A binder at this site on a carbonic anhydrase from the plant order Malpighiales had to suit a mixed surface, with exposed hydrophobic side chains lying among acidic, basic and amide groups, mostly on loops. Covering the hydrophobic parts risked cutting polar groups off from water without giving them new partners.

Target sequence: MLSLLIDILVHISILSESSYHLLPPSPSNMLLYIEATGRGPSKWGQLDPKWKACGDGKSQSPIDLLHQNVKVLCGQQDQLRRDYKPANATIISRGHDIMVSWKGDAGKISINGTDYNLQHSHWHVPSEHTINGKKFDLELHIVHVNSLGEAAAVVGILYKYGKPDPFLSKLFPSIKSVTKQEKSLGILDPNKIVFGSRKSYRYIGSLSTPPCTEGVIWTVVKKVRTVSREQVQLLRDVVDDGYQANARPIQALNGRAVYSCSIRDRDL

Starting nanobody (VHH): QLQLVESGGGLVQAGGSLRLSCTASGSDDNMGWFRQGPGKEREFVAYINSAGDSIYYADSVKGRFTISRDNAKNTLYLQMNSLKSEDTAVYYCAAFNPRTNEFDVWGKGTRVTVSS

The two are predicted to dock like this:
Amino acid sequence: MLSLLIDILVHISILSESSYHLLPPSPSNMLLYIEATGRGPSKWGQLDPKWKACGDGKSQSPIDLLHQNVKVLCGQQDQLRRDYKPANATIISRGHDIMVSWKGDAGKISINGTDYNLQHSHWHVPSEHTINGKKFDLELHIVHVNSLGEAAAVVGILYKYGKPDPFLSKLFPSIKSVTKQEKSLGILDPNKIVFGSRKSYRYIGSLSTPPCTEGVIWTVVKKVRTVSREQVQLLRDVVDDGYQANARPIQALNGRAVYSCSIRDRDL
Amino acid sequence: QLQLVESGGGLVQAGGSLRLSCTASGSDDNMGWFRQGPGKEREFVAYINSAGDSIYYADSVKGRFTISRDNAKNTLYLQMNSLKSEDTAVYYCAAFNPRTNEFDVWGKGTRVTVSS
């Protein structure tokens, strides 16, 4: 109990110093995804003392979701309960990615009796997580915060090329004109993000970008959805130079358990 | 097929200046300069995007080197001022492929020797 509380407080302290956003690249740290520059993902832990966990953390994300490692169903209290609602939203380029933020109460997910409020979603090209060593064409992250406003639970959705994704189709004009200044989307219903399955992988990991803070509850939806090549290309066209591919390589599992968990809508 | 040809290398005294050129065969790519000194691994020097409005330097050359380009001539430049003996290297230009997120086309290099 005490050691778990200390670990939680250390993670909260690291996150509570700043905003709910991933750290933006500084001018001296641009090109964070290009290994040839000496500033790529393999070097992140050496670039800033605050990013040390990127190099020496033992519970890092993303991981390969290897079916032979998924041997345990999670208990019913560990199932993800989704309870989203429409709210005002904004869109912005952060440079390294495109982010949709909900302003005000857009609902939550609940895991093991703890609520995590929906904060934002963003995309990675290509996928960060892999399934049985297979990389996909896009990954959406839906980021939820704890009662202290810190990123604590992330839902991942994987996409392969195929039919257009309805959520990206709705956002397409806004993404095409996105800037470094927040732009209103009006009321946006996060239930329009289609999961496609109630089955998921569950594990404990990290933020997948610097500072790579550990203690993040990951729920990756098992269904691989489809996205069009045009939709993925748009996301690549509107990020800063050097971020057209913004996926961290897979990290060692280090003996962590990966569970199979269900996703449920909250009871009406 | 994209080809890159560097020129302008040579022998120069410490404190001197040299300008390297890299001619591309009809591509408007994002570009970089790299160098490999004796007994060292290849290292990043400078980057410029296709429009010329995003530029990054390695800390070791910031303030002394200037990357630029002339898109009408498909030519990339590296102006090297205040040269030091540790700048002695083979200098390579490279084209960045945003689809793979890698520098995947390289020139053969041009040698720069800085004498004391």

None of these nanobodies was made or assayed, so every structure and binding effect is a prediction. Residues are numbered sequentially along each chain, without an antibody numbering scheme.

In the starting model, binder F44, Y47 and Y56 gathered around target L31, binder F34 met target A36, and binder F96 and F103 rested on target I34. Binder N101 hydrogen-bonded to the target backbone at Y33 and A245. Further polar links joined binder Y47, D59 and the P98 backbone to target D241, R39 and R236, respectively.

## Step 1: R99Y

R99Y left computed binding about the same, and the starting design was kept. Arginine and tyrosine alike only grazed R236 on a target helix, while binder Y47 lost its packing against target D241.

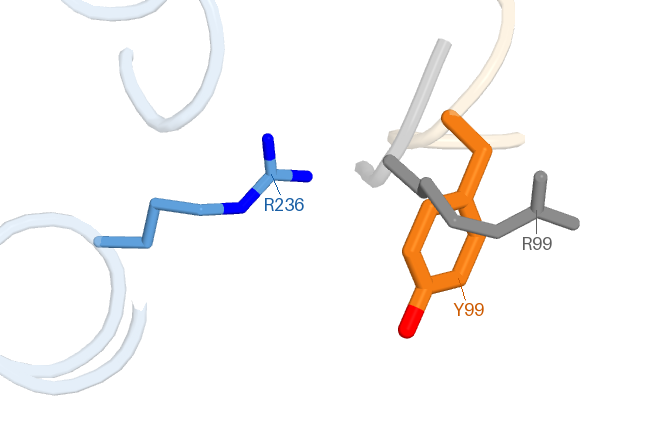
R99Y beside target R236, with the old side chain gray, the new one orange and target residues blue. Dashes in these pictures mark polar contacts in a single prediction; the discussion ignores those that don't recur across predictions.

## Step 2: P98N/F103W

With P98N/F103W, predicted affinity decreased sharply. The binder's P98 backbone had hydrogen-bonded to target R236, and F103 had lain against target I34. The variant could not be placed reliably. A loop loosened by losing proline or an oversized indole might have been responsible.

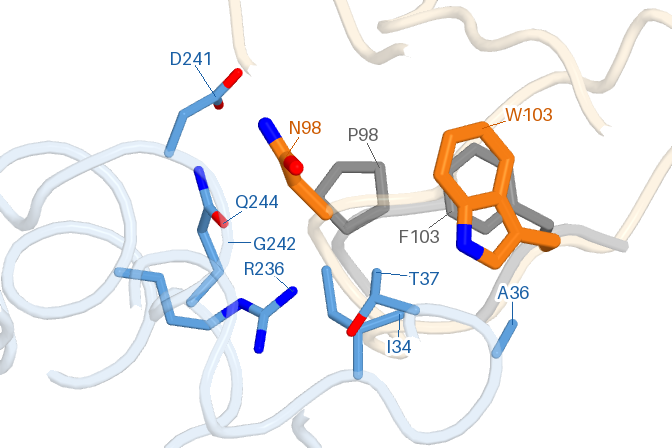
P98N/F103W laid onto the earlier pose, near target I34, A36 and R236.

## Step 3: N101L/F103M

The predicted effect of N101L/F103M was strongly negative, and no dependable pose emerged. Leucine has no polar side chain to replace N101's hydrogen bonds to the target backbone at Y33 and A245, while methionine removed the ring that had met target I34. Either change could have mattered.

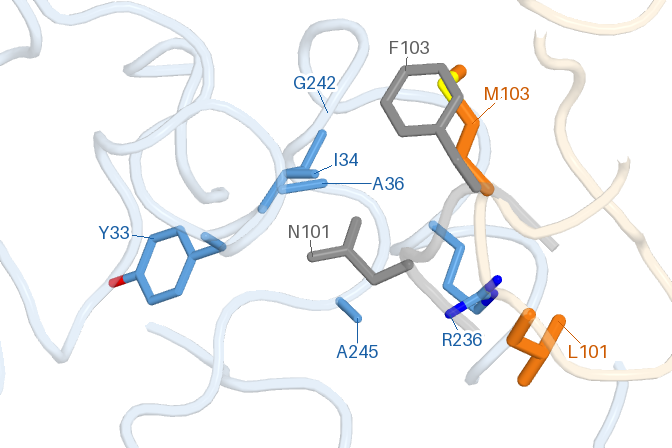
N101L/F103M superimposed on the earlier pose, with target Y33, I34 and A245.

## Step 4: N101W

N101W made little difference to predicted affinity and was not carried forward. Tryptophan kept the hydrogen bond to the target's Y33 backbone, lost the one to A245, and spread across target I34, G242, Q244 and A245. Broader packing may have offset the missing bond.

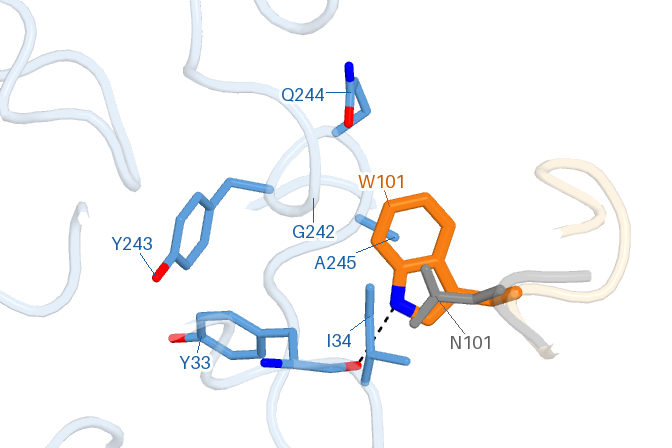
N101W among target Y33, I34, Q244 and A245, with the old binder laid onto the new pose.

## Step 5: S50K

Computed binding went up with S50K, which became the best design so far. Neither serine nor lysine held a consistent contact with the target, so direct contacts did not explain the gain.

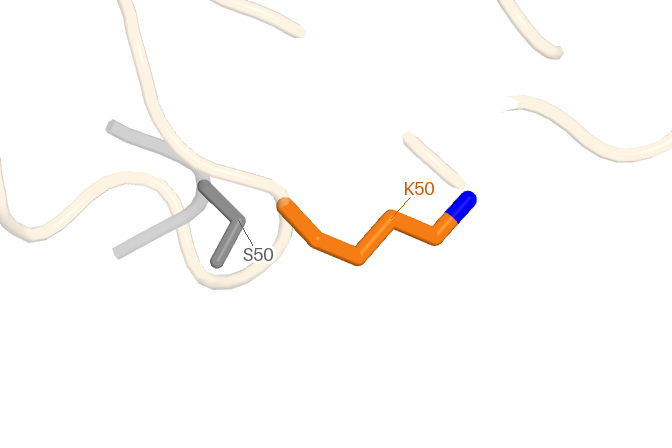
S50K, with no target residue near enough to draw.

## Step 6: Y47L/N49H

Y47L/N49H made the modelled interaction much weaker. In the S50K design, binder Y47 had leaned on target L31 and D241, and binder N49 had both touched and hydrogen-bonded to D241. The variant had no trustworthy pose. Disturbing the fit to both target loops was a plausible cause, but the two substitutions could not be judged separately.

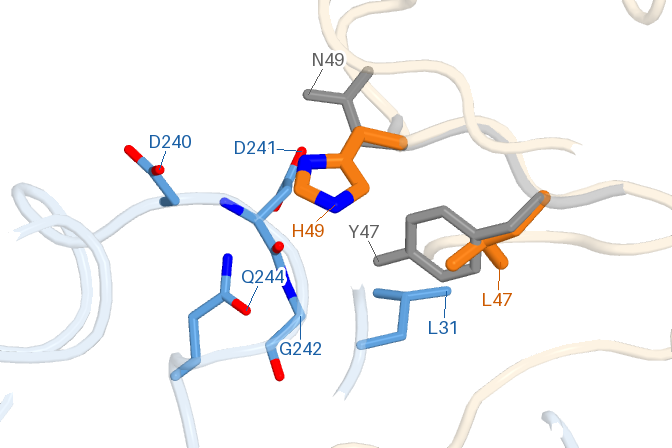
Y47L/N49H placed on the earlier pose, near target L31 and D241.

## Step 7: P98Y

Predicted affinity decreased with P98Y, so proline stayed. In the best design so far, P98 only skimmed target R236 and A245. Tyrosine packed against target Q244 and hydrogen-bonded through its backbone to R236. These added contacts did not account for the decline; proline's value may have lain in restraining the binder loop.

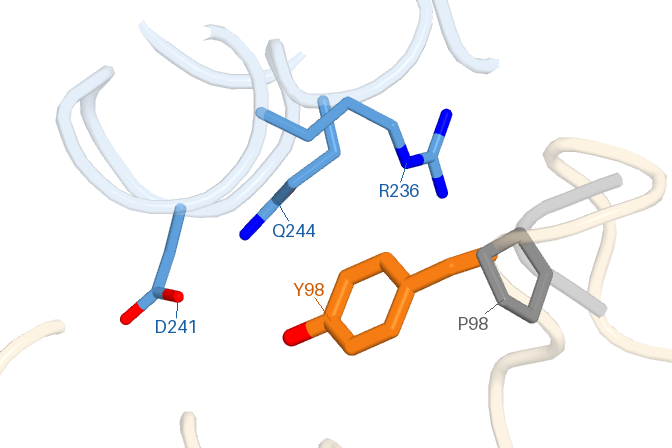
P98Y with target R236, D241 and Q244.

## Step 8: F96L/R99Y

With F96L/R99Y the modelled interaction got stronger, and both substitutions joined S50K. Leucine preserved phenylalanine's contact with target I34. Where R99 had only brushed target R236, Y99 lay against it and hydrogen-bonded to target Q233. Binder F44 and N101 stopped packing against target L31 and A245, respectively.

An aromatic ring is generally a better neighbor for arginine than another positive charge. However, R99Y alone had been neutral in step 1, so the gain may have depended on F96L or on the K50 background.

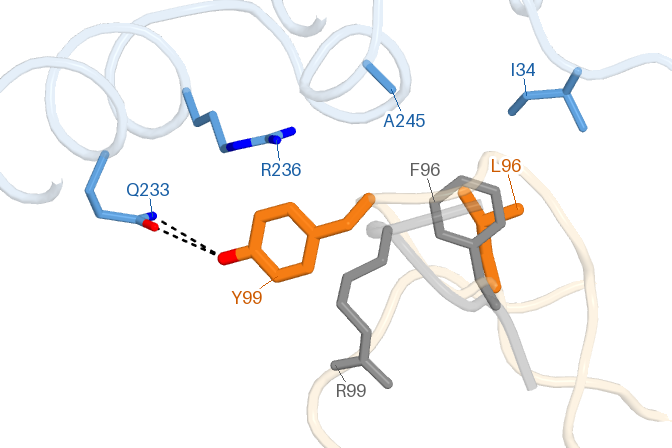
F96L/R99Y with target I34, Q233 and R236.

## Step 9: D29Y/I55T

D29Y/I55T had a positive predicted effect, and the pair was carried forward. Binder position 29 made no lasting target contact before or after. T55 came just within reach of target M30, whereas I55 had had no regular partner, and binder F103 lost its contact with target I34. These changes offered no clear explanation.

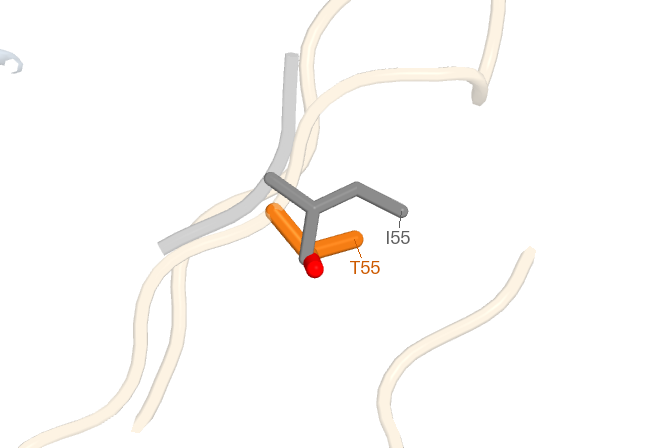
I55T, with no target residue close enough to be shown.

## Step 10: N101D

Computed binding went down steeply with N101D, and the variant had no reliable placement. Asparagine had nestled against target Y33 and I34 while hydrogen-bonding to the backbone of Y33 and A245. Aspartate is nearly the same size, but its charged side chain cannot donate a hydrogen bond. The likely problem was a lost donor, together with a negative charge near backbone carbonyls.

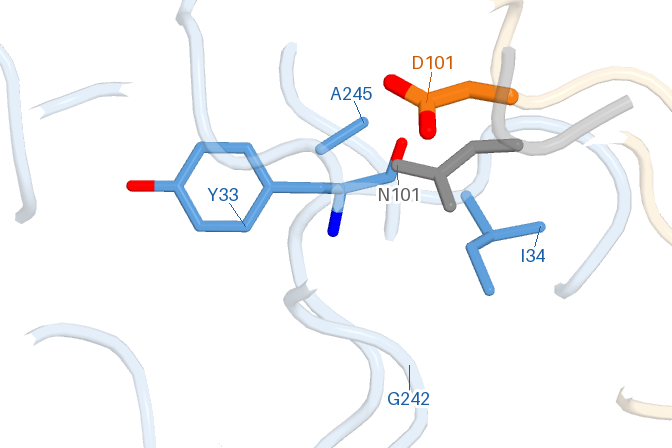
N101D with target Y33, I34 and A245.

## Step 11: Y99W/N101Y

Y99W/N101Y caused a large decrease in predicted affinity. W99 rested on target R236, as tyrosine had. Y101 packed broadly and hydrogen-bonded to the target backbone from G242 through A245 and to the Q244 side chain, but lacked asparagine's bond to the Y33 backbone. Elsewhere, the binder's P98 backbone bonded to target R236, and binder D53 came close to the likewise negative target D241.

That repulsion and the missing Y33 bond may have outweighed the new contacts, although a cost from W99 could not be excluded.

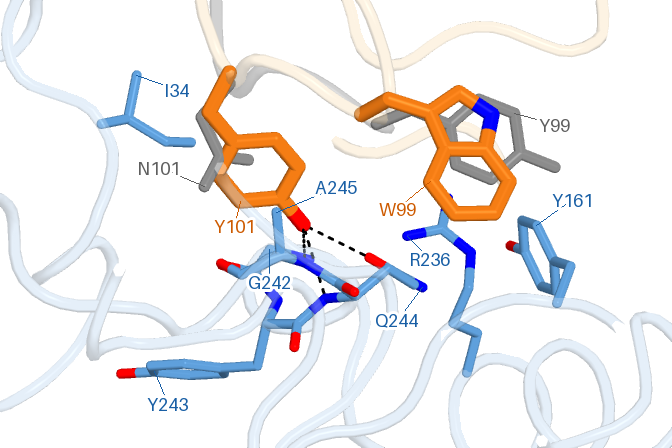
Y99W/N101Y with target I34, R236 and G242 through A245.

## Step 12: N30I

Predicted affinity increased with N30I, giving a new best design so far. Asparagine had only brushed target D241 and G242, whereas isoleucine packed against D241. The binder's K50 backbone also gained a hydrogen bond to that aspartate. The compact, branched side chain may have helped seat D241 for this bond.

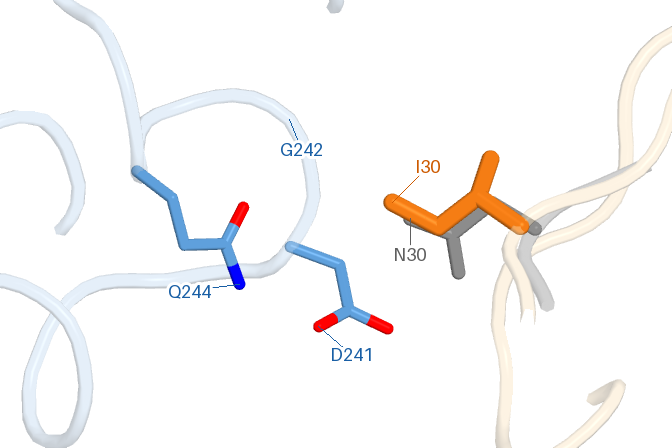
N30I beside target D241, G242 and Q244.

## Step 13: I30W/Y47H

The modelled interaction got far weaker with I30W/Y47H. W30 reached beyond target D241 to L31 and G242, and H47 kept tyrosine's contact with L31. Binder Y56 gained packing with target N29 and M30 and a hydrogen bond to R39. Binder K50, however, lost both its packing and its backbone bond to target D241. The bulky indole may have displaced that arrangement, though Y47H could also have contributed.

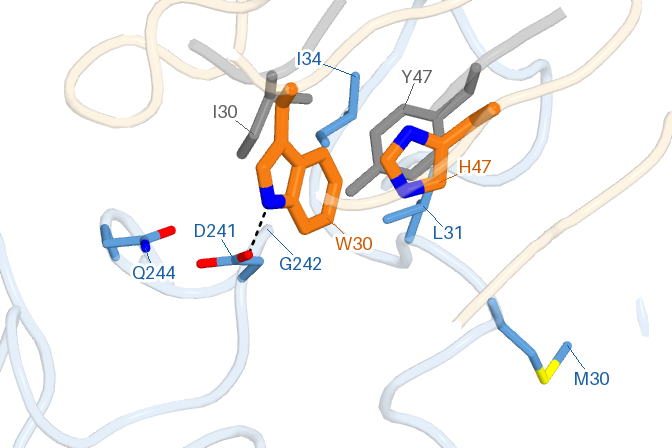
I30W/Y47H with target M30, L31, D241 and G242.

## Step 14: D28G/I30H

With D28G/I30H, computed binding went down, and neither substitution was kept. Binder position 28 had no persistent target contact in either form. H30 still lay against target D241, and binder N49 gained a hydrogen bond to it, but the K50 backbone bond disappeared again. This fitted a role for I30 in supporting that bond, without ruling out a cost from glycine's flexibility.

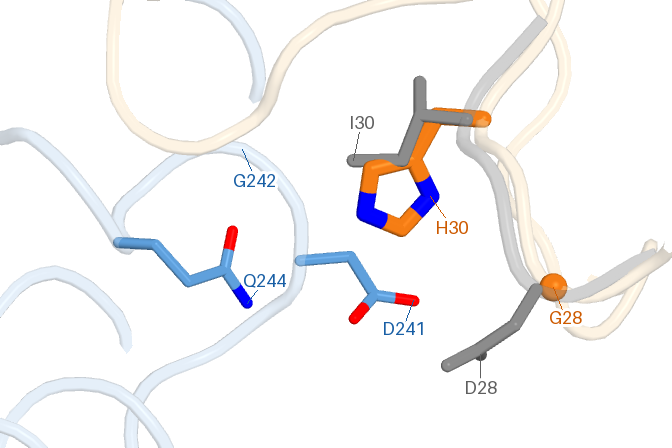
D28G/I30H with target D241, G242 and Q244.

## The resulting design

The best design overall came from step 12 and carried D29Y/N30I/S50K/I55T/F96L/R99Y. Its computed binding was far stronger than that of the start, and its interface was modelled with confidence.

Final sequence: QLQLVESGGGLVQAGGSLRLSCTASGSDYIMGWFRQGPGKEREFVAYINKAGDSTYYADSVKGRFTISRDNAKNTLYLQMNSLKSEDTAVYYCAALNPYTNEFDVWGKGTRVTVSS

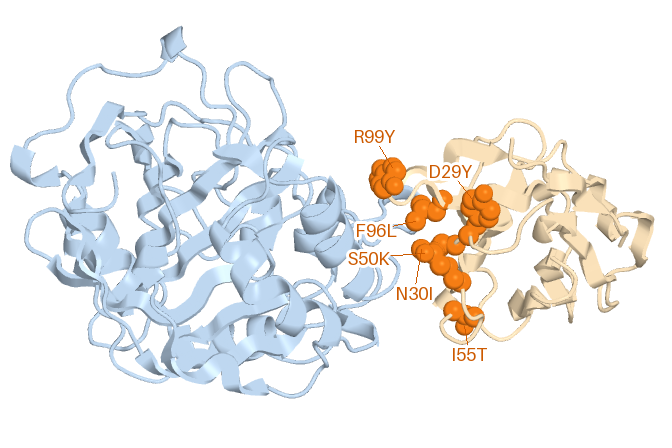
The whole final complex, with the target pale blue, the binder pale orange and side chains that differ from the start as orange spheres.

The predictions favored hydrophobic and aromatic cover for target L31, I34, A36 and T37, supplied by binder F34, F44, Y47, Y56, L96 and F103. At target D241 they favored compact, branched I30 alongside N49 and a backbone hydrogen bond from K50, while tyrosine at binder position 99 suited target R236. Binder position 101 appeared to need a neutral donor that reached the target's Y33 backbone: asparagine served, as did tryptophan in the starting background. The Y29/T55 pair was also favored, for no evident structural reason.

The predictions argued against aspartate at binder position 101 and tyrosine in place of P98. They also disfavored variants with rings at position 30, leucine or tyrosine at 101, or replacements for Y47, N49 or F103, though that evidence came only from paired substitutions. Preserving the hydrogen bonds involving the target's Y33 backbone and the binder's K50 backbone was a better guide to predicted affinity than adding contacts.